Side-chain changes in a minibinder against a lipocalin-like protein

The target is a lipocalin-like domain-containing protein from Flavobacterium.

Target sequence: MKKYLLLFFIFTSLSYAQTKKEILVGNWQGTDSNGVKNKMIFTSDNFISMTVNGEFIDGKNFVVKGGKNDGKIGLLKYEIDESKTPIAMDIIAYSLEKNKQIEKGRILAILDFKSNDEIKINISLSGTRASEFNESNGSNTILLKRD

Starting binder sequence: KKRSLSLKAAINALYWIDDLQDAFNESSYPEDSESGKKLRKLLEQLKNADFLELGEKFLEILEVVKKDPDPDEAEELYYLIVEGFNYLLKGMYP

Here is the predicted structure of the unmutated complex.
């Protein structure tokens, strides 16, 4: 009796393990110290949409402004690398060309799960991924809770 | 307090940087020339530049293009660079 309960407990615990991507999928929001609301949506098919500093960014319908691609639709996807500490996240911009998605560039970020329902993200605008969360980049760190 | 570059503007800049690279690759700039070598280096630096420094990088590219002895090849790059620079300025301070 007791040995079967222990094996059942171990088996059920292993059955509930989730990857970090599976935990990340969903809707997230937070309010910064200035009262500004931020949102991020991560889909299971790797699209990312965001509202950051009041600007909505639709990852399934990103309208390019200016240049040769003015008015054309881009796609924004995300990738994470859980083997890194902090977890590396890329925001990847694509164009649609003859039924092909062509990568145009990446914005580099780091991700930390404070819990399954609370994350922080630092998005680098320097072309170099931050190596850690610290005081020098704290103003660019977005705190989010699951909806 | 004033915010830094908009994330939306930074994402849009990825398309402009790629457009500049495509325009250079489609140009008749000799890859062995001084201006061709300098443009390639600046365009590669542009991909890895701080987005807040994009304006300065665009101006460096403009300077090389303005001095190009083939004005037909320089004109298309010049206008694309000027348009991209103006868009980034608007996006940096929404």
């Amino acid at each position: 009796m007791k040995k079967y309960l222990l094996l059942f407990f171990i088996f059920t615990s292993l059955s509930y393990a989730q990857t970090k991507k599976e935990i990340l999928v969903g809707n997230w929001q937070g309010t910064d110290s200035n009262g500004v609301k931020n949102k991020m949506i991560f889909t299971s098919d790797n699209f990312i949409s965001m509202t950051v500093n009041g600007e909505f960014i639709d990852g399934k319908n990103f309208v390019v402004k200016g240049g040769k691609n003015d008015g054309k639709i881009g796609l924004l996807k995300y990738e994470i690398d859980e083997s890194k500490t902090p977890i590396a996240m890329d925001i990847i911009a694509y164009s649609l060309e003859k039924n092909k998605q062509i990568e145009k560039g990446r914005i580099l970020a780091i991700l930390d799960f404070k819990s399954n329902d609370e994350i922080k993200i630092n998005i680098s605008l320097s072309g170099t991924r931050a190596s850690e969360f610290n005081e020098s980049n704290g103003s660019n760190t977005i705190l989010l809770k699951r909806d | 307090k004033k915010r830094s570059l908009s994330l939306k503007a930074a994402i849009n800049a990825l398309y402009w940087i790629d457009d500049l690279q495509d325009a250079f690759n489609e140009s008749s700039y000799p890859e062995d020339s001084e201006s061709g070598k300098k443009l390639r280096k600046l365009l590669e630096q542009l991909k890895n530049a701080d987005f807040l420094e994009l304006g300065e990088k665009f101006l460096e590219i403009l300077e090389v293009v303005k001095k190009d002895p083939d004005p037909d090849e320089a004109e298309e790059l010049y206008y694309l660079i000027v348009e991209g620079f103006n868009y980034l300025l608007k996006g940096m301070y929404p």

All structures and outcomes described here are computed predictions, and none has been tested by experiment.

1. With valine in place of binder Leu5 and Ala10, and isoleucine in place of Leu14, predicted binding holds steady. Positions 5 and 10 only graze the target before and after. In the binder's first helix, Ile14 keeps leucine's contacts with target Gly105 and Ile107 and trades Arg106 for Ala93 and Lys104. The starting design remains the parent, the design on which the next trial is built.

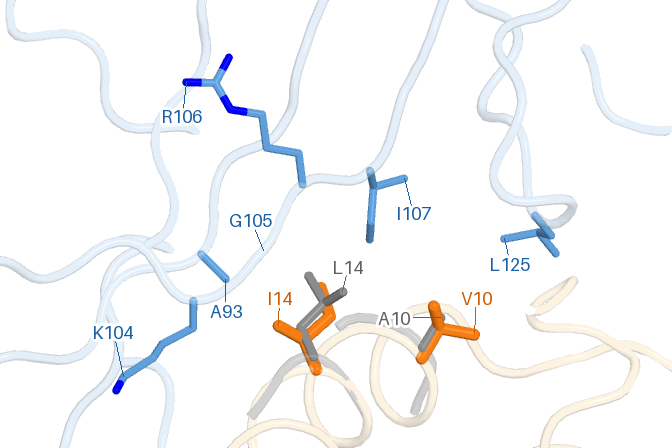
Isoleucine in place of Leu14 and valine in place of Ala10, with old side chains gray, new ones orange, and target residues including Gly105, Ile107 and Leu125 blue. Only one of the repeated predictions is pictured each time, with dashes for its possible hydrogen bonds; the text counts only contacts that most of the models share.

2. The variant with glutamate in place of binder Ala23 is predicted to associate about as readily as the parent. This first-helix alanine hardly reaches target Lys68, whereas glutamate lies against it and forms a salt bridge. The cost of stripping water from both charges may cancel their attraction. The change is not kept.

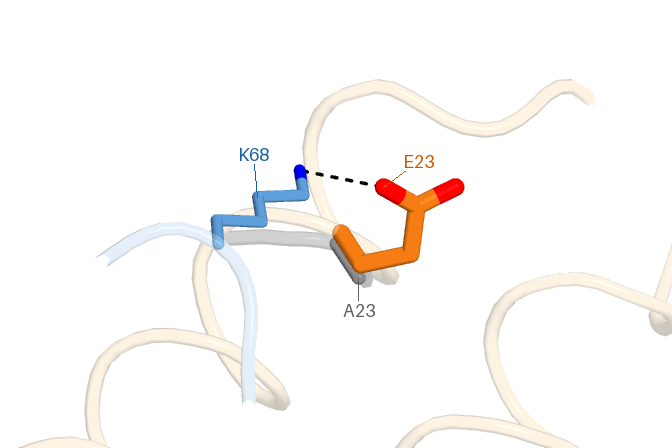
Glutamate in place of Ala23, with target Lys68.

3. Once the binder has tyrosine in place of Asn12, asparagine in place of Leu14 and histidine in place of Asp50, the predicted interaction is severely undermined. Tyr12 adds contact with target Val64 but loses the hydrogen bond to the Lys65 backbone. Asn14 bonds to the backbone of target Arg106 but gives up packing on Ile107, and His50 shifts from target Ser126 to Leu125. Lost nonpolar packing at position 14 is a plausible cause, though no change is isolated. The parent stays.

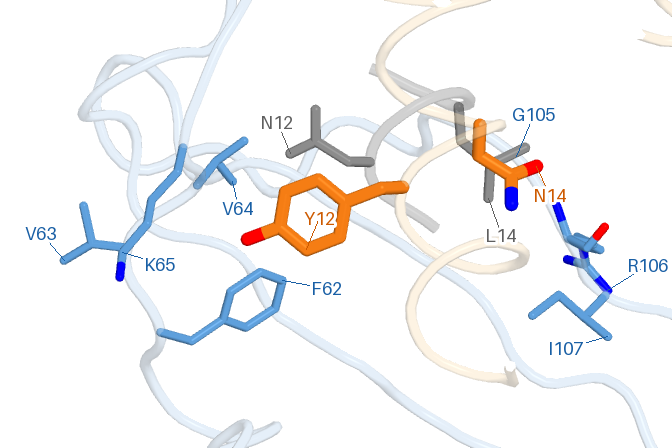
Asparagine in place of Leu14 and tyrosine in place of Asn12, with target Phe62, Lys65, Arg106 and Ile107.

4. With valine in place of binder Ile11, tyrosine in place of Leu14 and tryptophan in place of Phe51, predicted binding deteriorates. The shorter Val11 still meets target Phe62 and Leu76 but no longer Ile57 or Ile107. Tyr14 also leaves target Ile107, while gaining Lys104 and a hydrogen bond to the Arg106 backbone. Trp51 holds target Leu125 as phenylalanine does. Poorer coverage of the target's isoleucines may explain the decline, and the set is dropped.

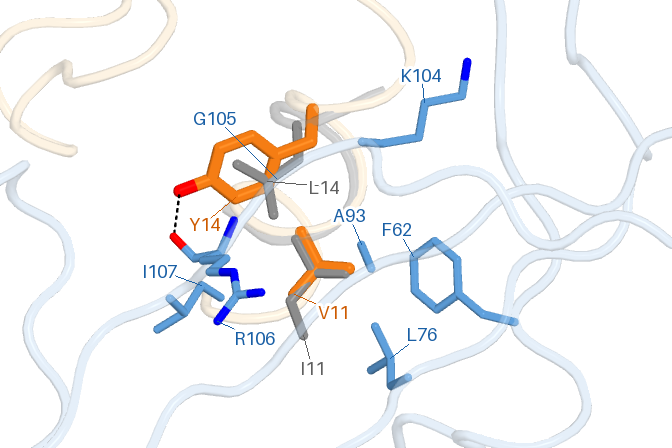
Tyrosine in place of Leu14 and valine in place of Ile11, with target Phe62, Leu76, Arg106 and Ile107.

5. The variant with asparagine in place of binder Asp50 is expected to associate about as readily as the parent. Either residue rests against target Ser126, suggesting that this loop contact does not need a negative charge. Aspartate is retained.

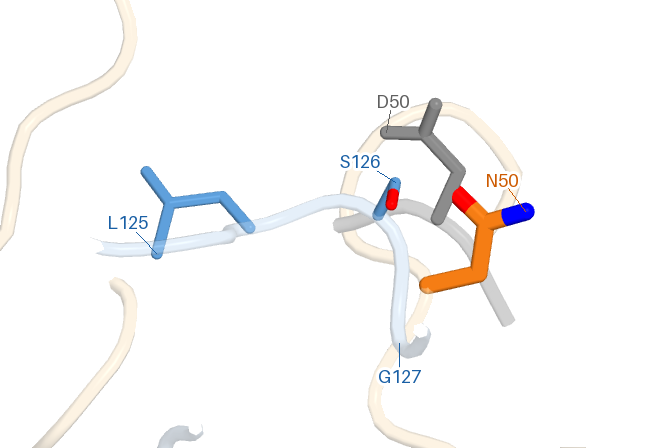
Asparagine in place of Asp50, with target Leu125, Ser126 and Gly127.

6. Once lysine stands in place of binder Arg3, the modelled interaction is preserved. Neither side chain makes lasting contact with the target from this loop near the amino terminus, and the charge is the same. The parent is unchanged.

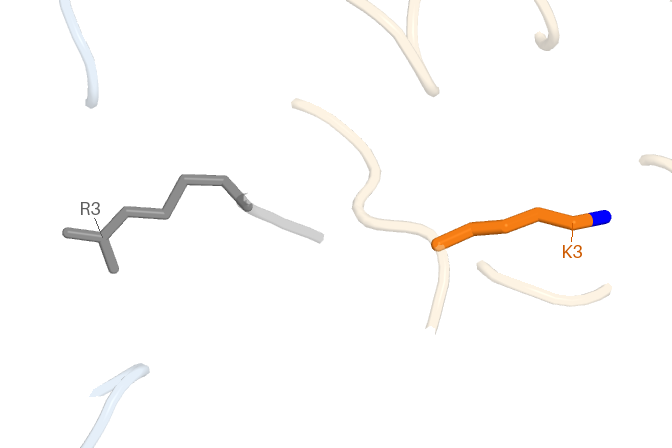
Lysine in place of Arg3, with the old binder overlaid on the new pose and no target residue near enough to draw.

7. With alanine in place of binder Asn12, predicted binding is essentially unchanged. Alanine still touches target Phe62, but the hydrogen bonds from binder positions 12 and 16 to the backbone of target Lys65 disappear. New packing of binder Tyr15 on target Asn69, and of binder Trp16 on target Val64, may compensate. The parent keeps Asn12.

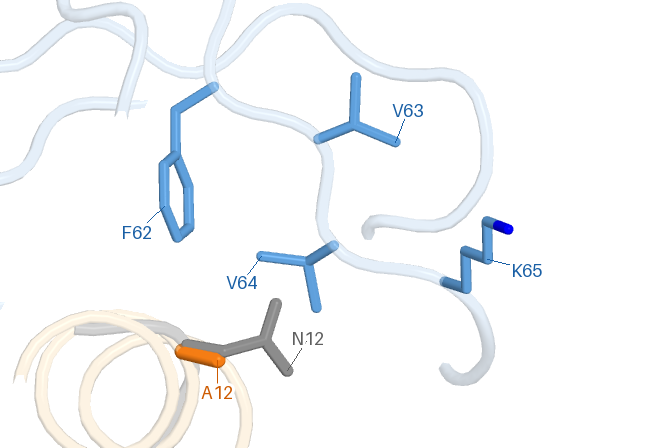
Alanine in place of Asn12, with target Phe62 through Lys65.

8. The variant with phenylalanine in place of binder Leu14 is predicted to associate more readily than the parent. The ring keeps leucine's contacts with target Gly105, Arg106 and Ile107 and extends to Lys104. Glycine leaves this target strand open, so a flat ring probably covers it well, and unlike the tyrosine of trial 4, this one stays on Ile107. The gain comes even though binder Asp18 stops packing on target Lys104 and binder Asp19 loses its hydrogen bond to target Asn69. This variant becomes the parent.

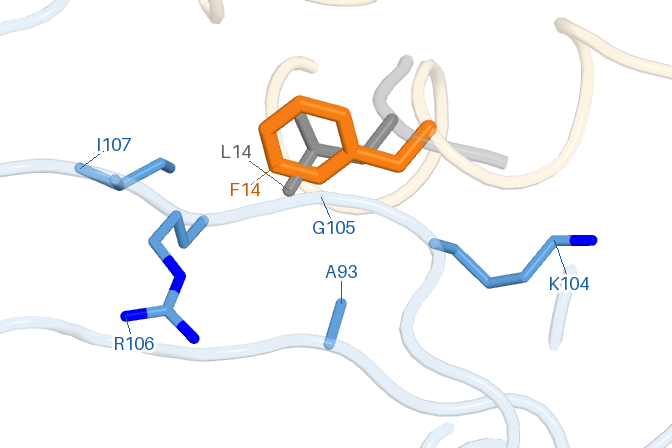
Phenylalanine in place of Leu14, with target Ala93 and Lys104 through Ile107.

9. Once the binder has methionine in place of Lys8, tyrosine in place of Ala10 and histidine in place of Ala49, the computed interaction is greatly weakened. Tyr10 gains packing on target Ile107 and Leu125, but Met8 cannot make lysine's hydrogen bond to the backbone of target Phe56. The binder's loop also lets go: position 49 loses its backbone bond to target Gly127, Asp50 leaves target Ser126, and Phe51 loses both its backbone bond and its packing with target Leu125. The bulk of Tyr10 or His49 may displace this loop. None of the changes is kept.

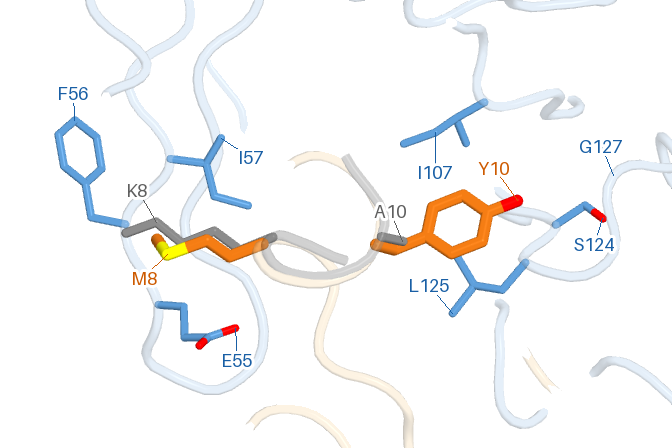
Methionine in place of Lys8 and tyrosine in place of Ala10, with target Glu55, Phe56, Ile107 and Leu125.

10. With glutamine in place of binder Ser6, glycine in place of Phe14 and leucine in place of Asp50, predicted binding deteriorates sharply. The binder cannot be placed reliably on the target, so its new contacts are unknown. Glycine removes the ring that covers target Lys104 through Ile107 and tends to destabilize helices, but disturbing the contacts with target Glu55 and Ser126 could also contribute. The parent stays.

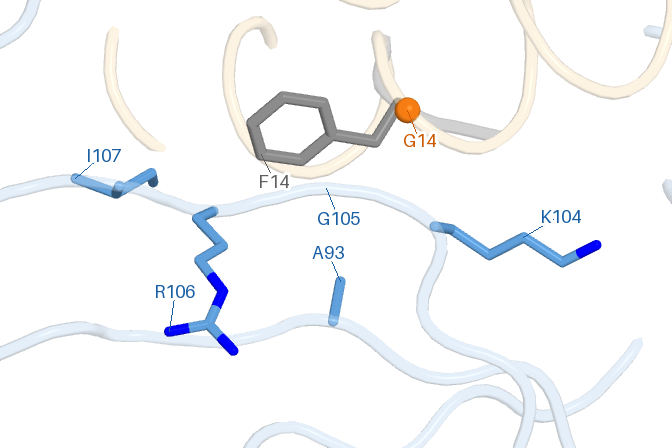
Glycine in place of Phe14, with target Ala93 and Lys104 through Ile107.

11. The variant with tryptophan in place of binder Tyr15, alanine in place of Asn48 and methionine in place of Gly84 is predicted to associate more readily than the parent. Trp15 occupies tyrosine's site among target Phe62, Val64, Gly74, Ala93, Tyr94, Ser95 and Lys104, adding Asn69 and giving up a hydrogen bond to the Tyr94 backbone. Position 48, in the second helix, only brushes target Gly127 in either form, and position 84, in the fourth, has no persistent target contact. Fuller packing by the larger ring is a reasonable explanation, but alanine and methionine may also stabilize their helices. All three changes pass into the new parent.

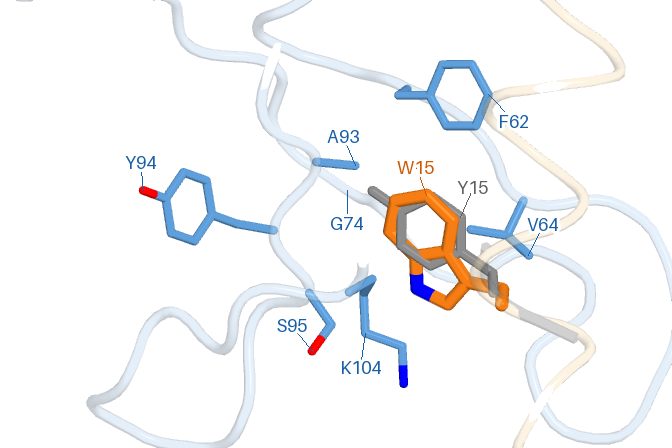
Tryptophan in place of Tyr15, with target Phe62, Val64, Ala93, Tyr94 and Lys104.

12. Once glycine stands in place of binder Lys8, the predicted interaction is undermined. Lysine lies across target Glu55, Ile57 and Phe62 and bonds to the Phe56 backbone, whereas glycine offers only a backbone hydrogen bond to Glu55. The long side chain seems to matter for its packing as well as its polar tip, and glycine may also loosen the first helix. Lys8 is retained.

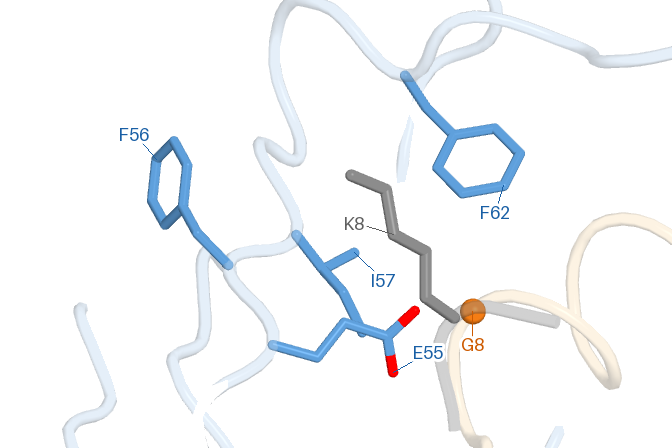
Glycine in place of Lys8, with target Glu55, Phe56, Ile57 and Phe62.

13. With threonine in place of binder Ser6, glutamate in place of Asp22 and arginine in place of Tyr93, modelled binding declines. Thr6 keeps the hydrogen bond to target Glu55, Glu22 skims target Lys68 as aspartate does, and Arg93 just reaches target Lys65. Elsewhere, binder Asp19 trades packing on target Gly67 for a hydrogen bond to Asn69. These contacts do not clearly explain the loss, and the set is dropped.

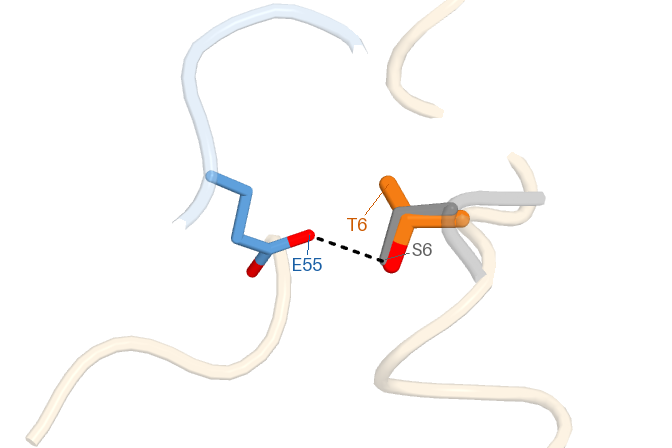
Threonine in place of Ser6, with target Glu55.

14. The variant with only threonine in place of binder Ser6 is predicted to associate less readily than the parent. This change could therefore account for trial 13. The hydrogen bond to target Glu55 again survives, so the contacts offer no cause. The added methyl group may fit poorly where the binder's loop enters the first helix. Ser6 stays.

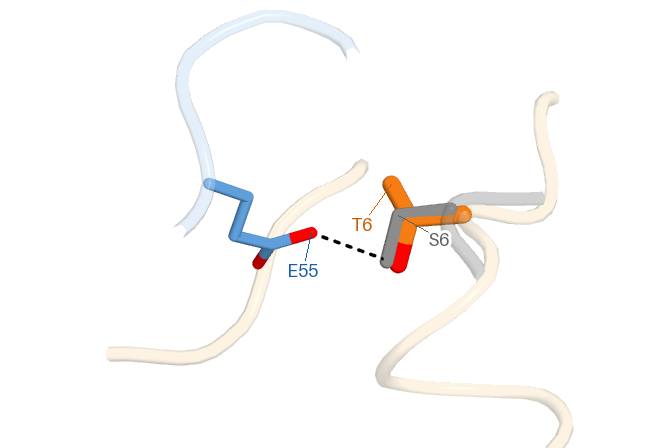
Threonine in place of Ser6 as a single change, with target Glu55.

15. Once serine stands in place of binder Asn12, the computed interaction is severely undermined. Serine keeps the hydrogen bond to the backbone of target Lys65 but loses Phe62, and binder Leu7 comes away from target Ile123. The tolerated alanine of trial 7, on an earlier parent, does the reverse at position 12, suggesting that touching Phe62 matters more than the bond. That contact is no guarantee, since tyrosine keeps it in the poor combination of trial 3. The change is not kept.

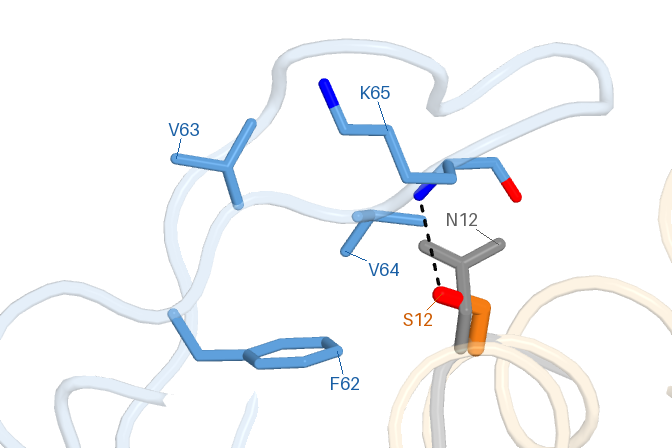
Serine in place of Asn12, with target Phe62 through Lys65.

16. With threonine in place of binder Ala23, predicted binding deteriorates. Alanine has no regular target contact in this parent, while threonine hydrogen-bonds to target Lys68, and binder Glu26 gains a salt bridge to the same lysine. Added contacts do not explain a decline, but threonine's branched side chain may suit the helix less than alanine or the glutamate of trial 2. The parent stays.

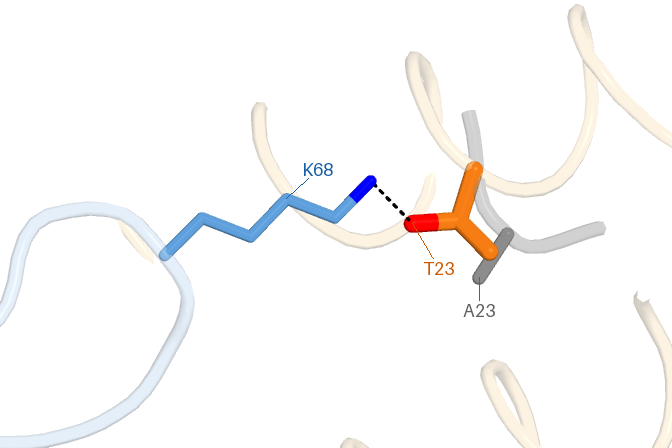
Threonine in place of Ala23, with target Lys68.

The best design overall comes from trial 11. It carries phenylalanine in place of Leu14, tryptophan in place of Tyr15, alanine in place of Asn48 and methionine in place of Gly84. Its interface is modelled with confidence, and it is predicted to bind better than the starting design.

Final binder sequence: KKRSLSLKAAINAFWWIDDLQDAFNESSYPEDSESGKKLRKLLEQLKAADFLELGEKFLEILEVVKKDPDPDEAEELYYLIVEMFNYLLKGMYP

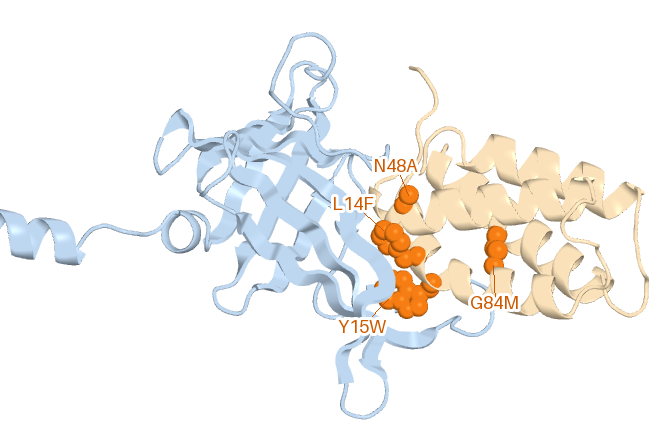
The whole final complex, with the target pale blue, the binder pale orange and the side chains that differ from the start as orange spheres.

The predictions favor a binder whose first helix lays large nonpolar side chains on the target's strands. Binder Leu7 covers target Met50, Val52, Ile57 and Ile123, and binder Ile11 covers target Ile57, Phe62, Leu76 and Ile107. Phenylalanine is favored at position 14, over target Lys104 through Ile107, and is the only gain traced to a single change. Tryptophan at position 15 is favored in company with Ala48 and Met84.

Around this core, the predictions favor serine at position 6 for target Glu55, a long lysine at position 8, and a residue at position 12 that stays against target Phe62. They also favor keeping the binder's loop from Ala49 to Phe51 paired by backbone hydrogen bonds with target Gly127 and Leu125.

They disfavor threonine at positions 6 and 23, glycine at 8 and serine at 12. On the weaker evidence of combined changes, they also argue against shortening Ile11, placing glycine or a polar group at 14, and adding large side chains at 10 and 49. Extra polar contacts with target Lys68 and Asn69 appear repeatedly without a predicted gain, so they seem a poor substitute for close nonpolar packing.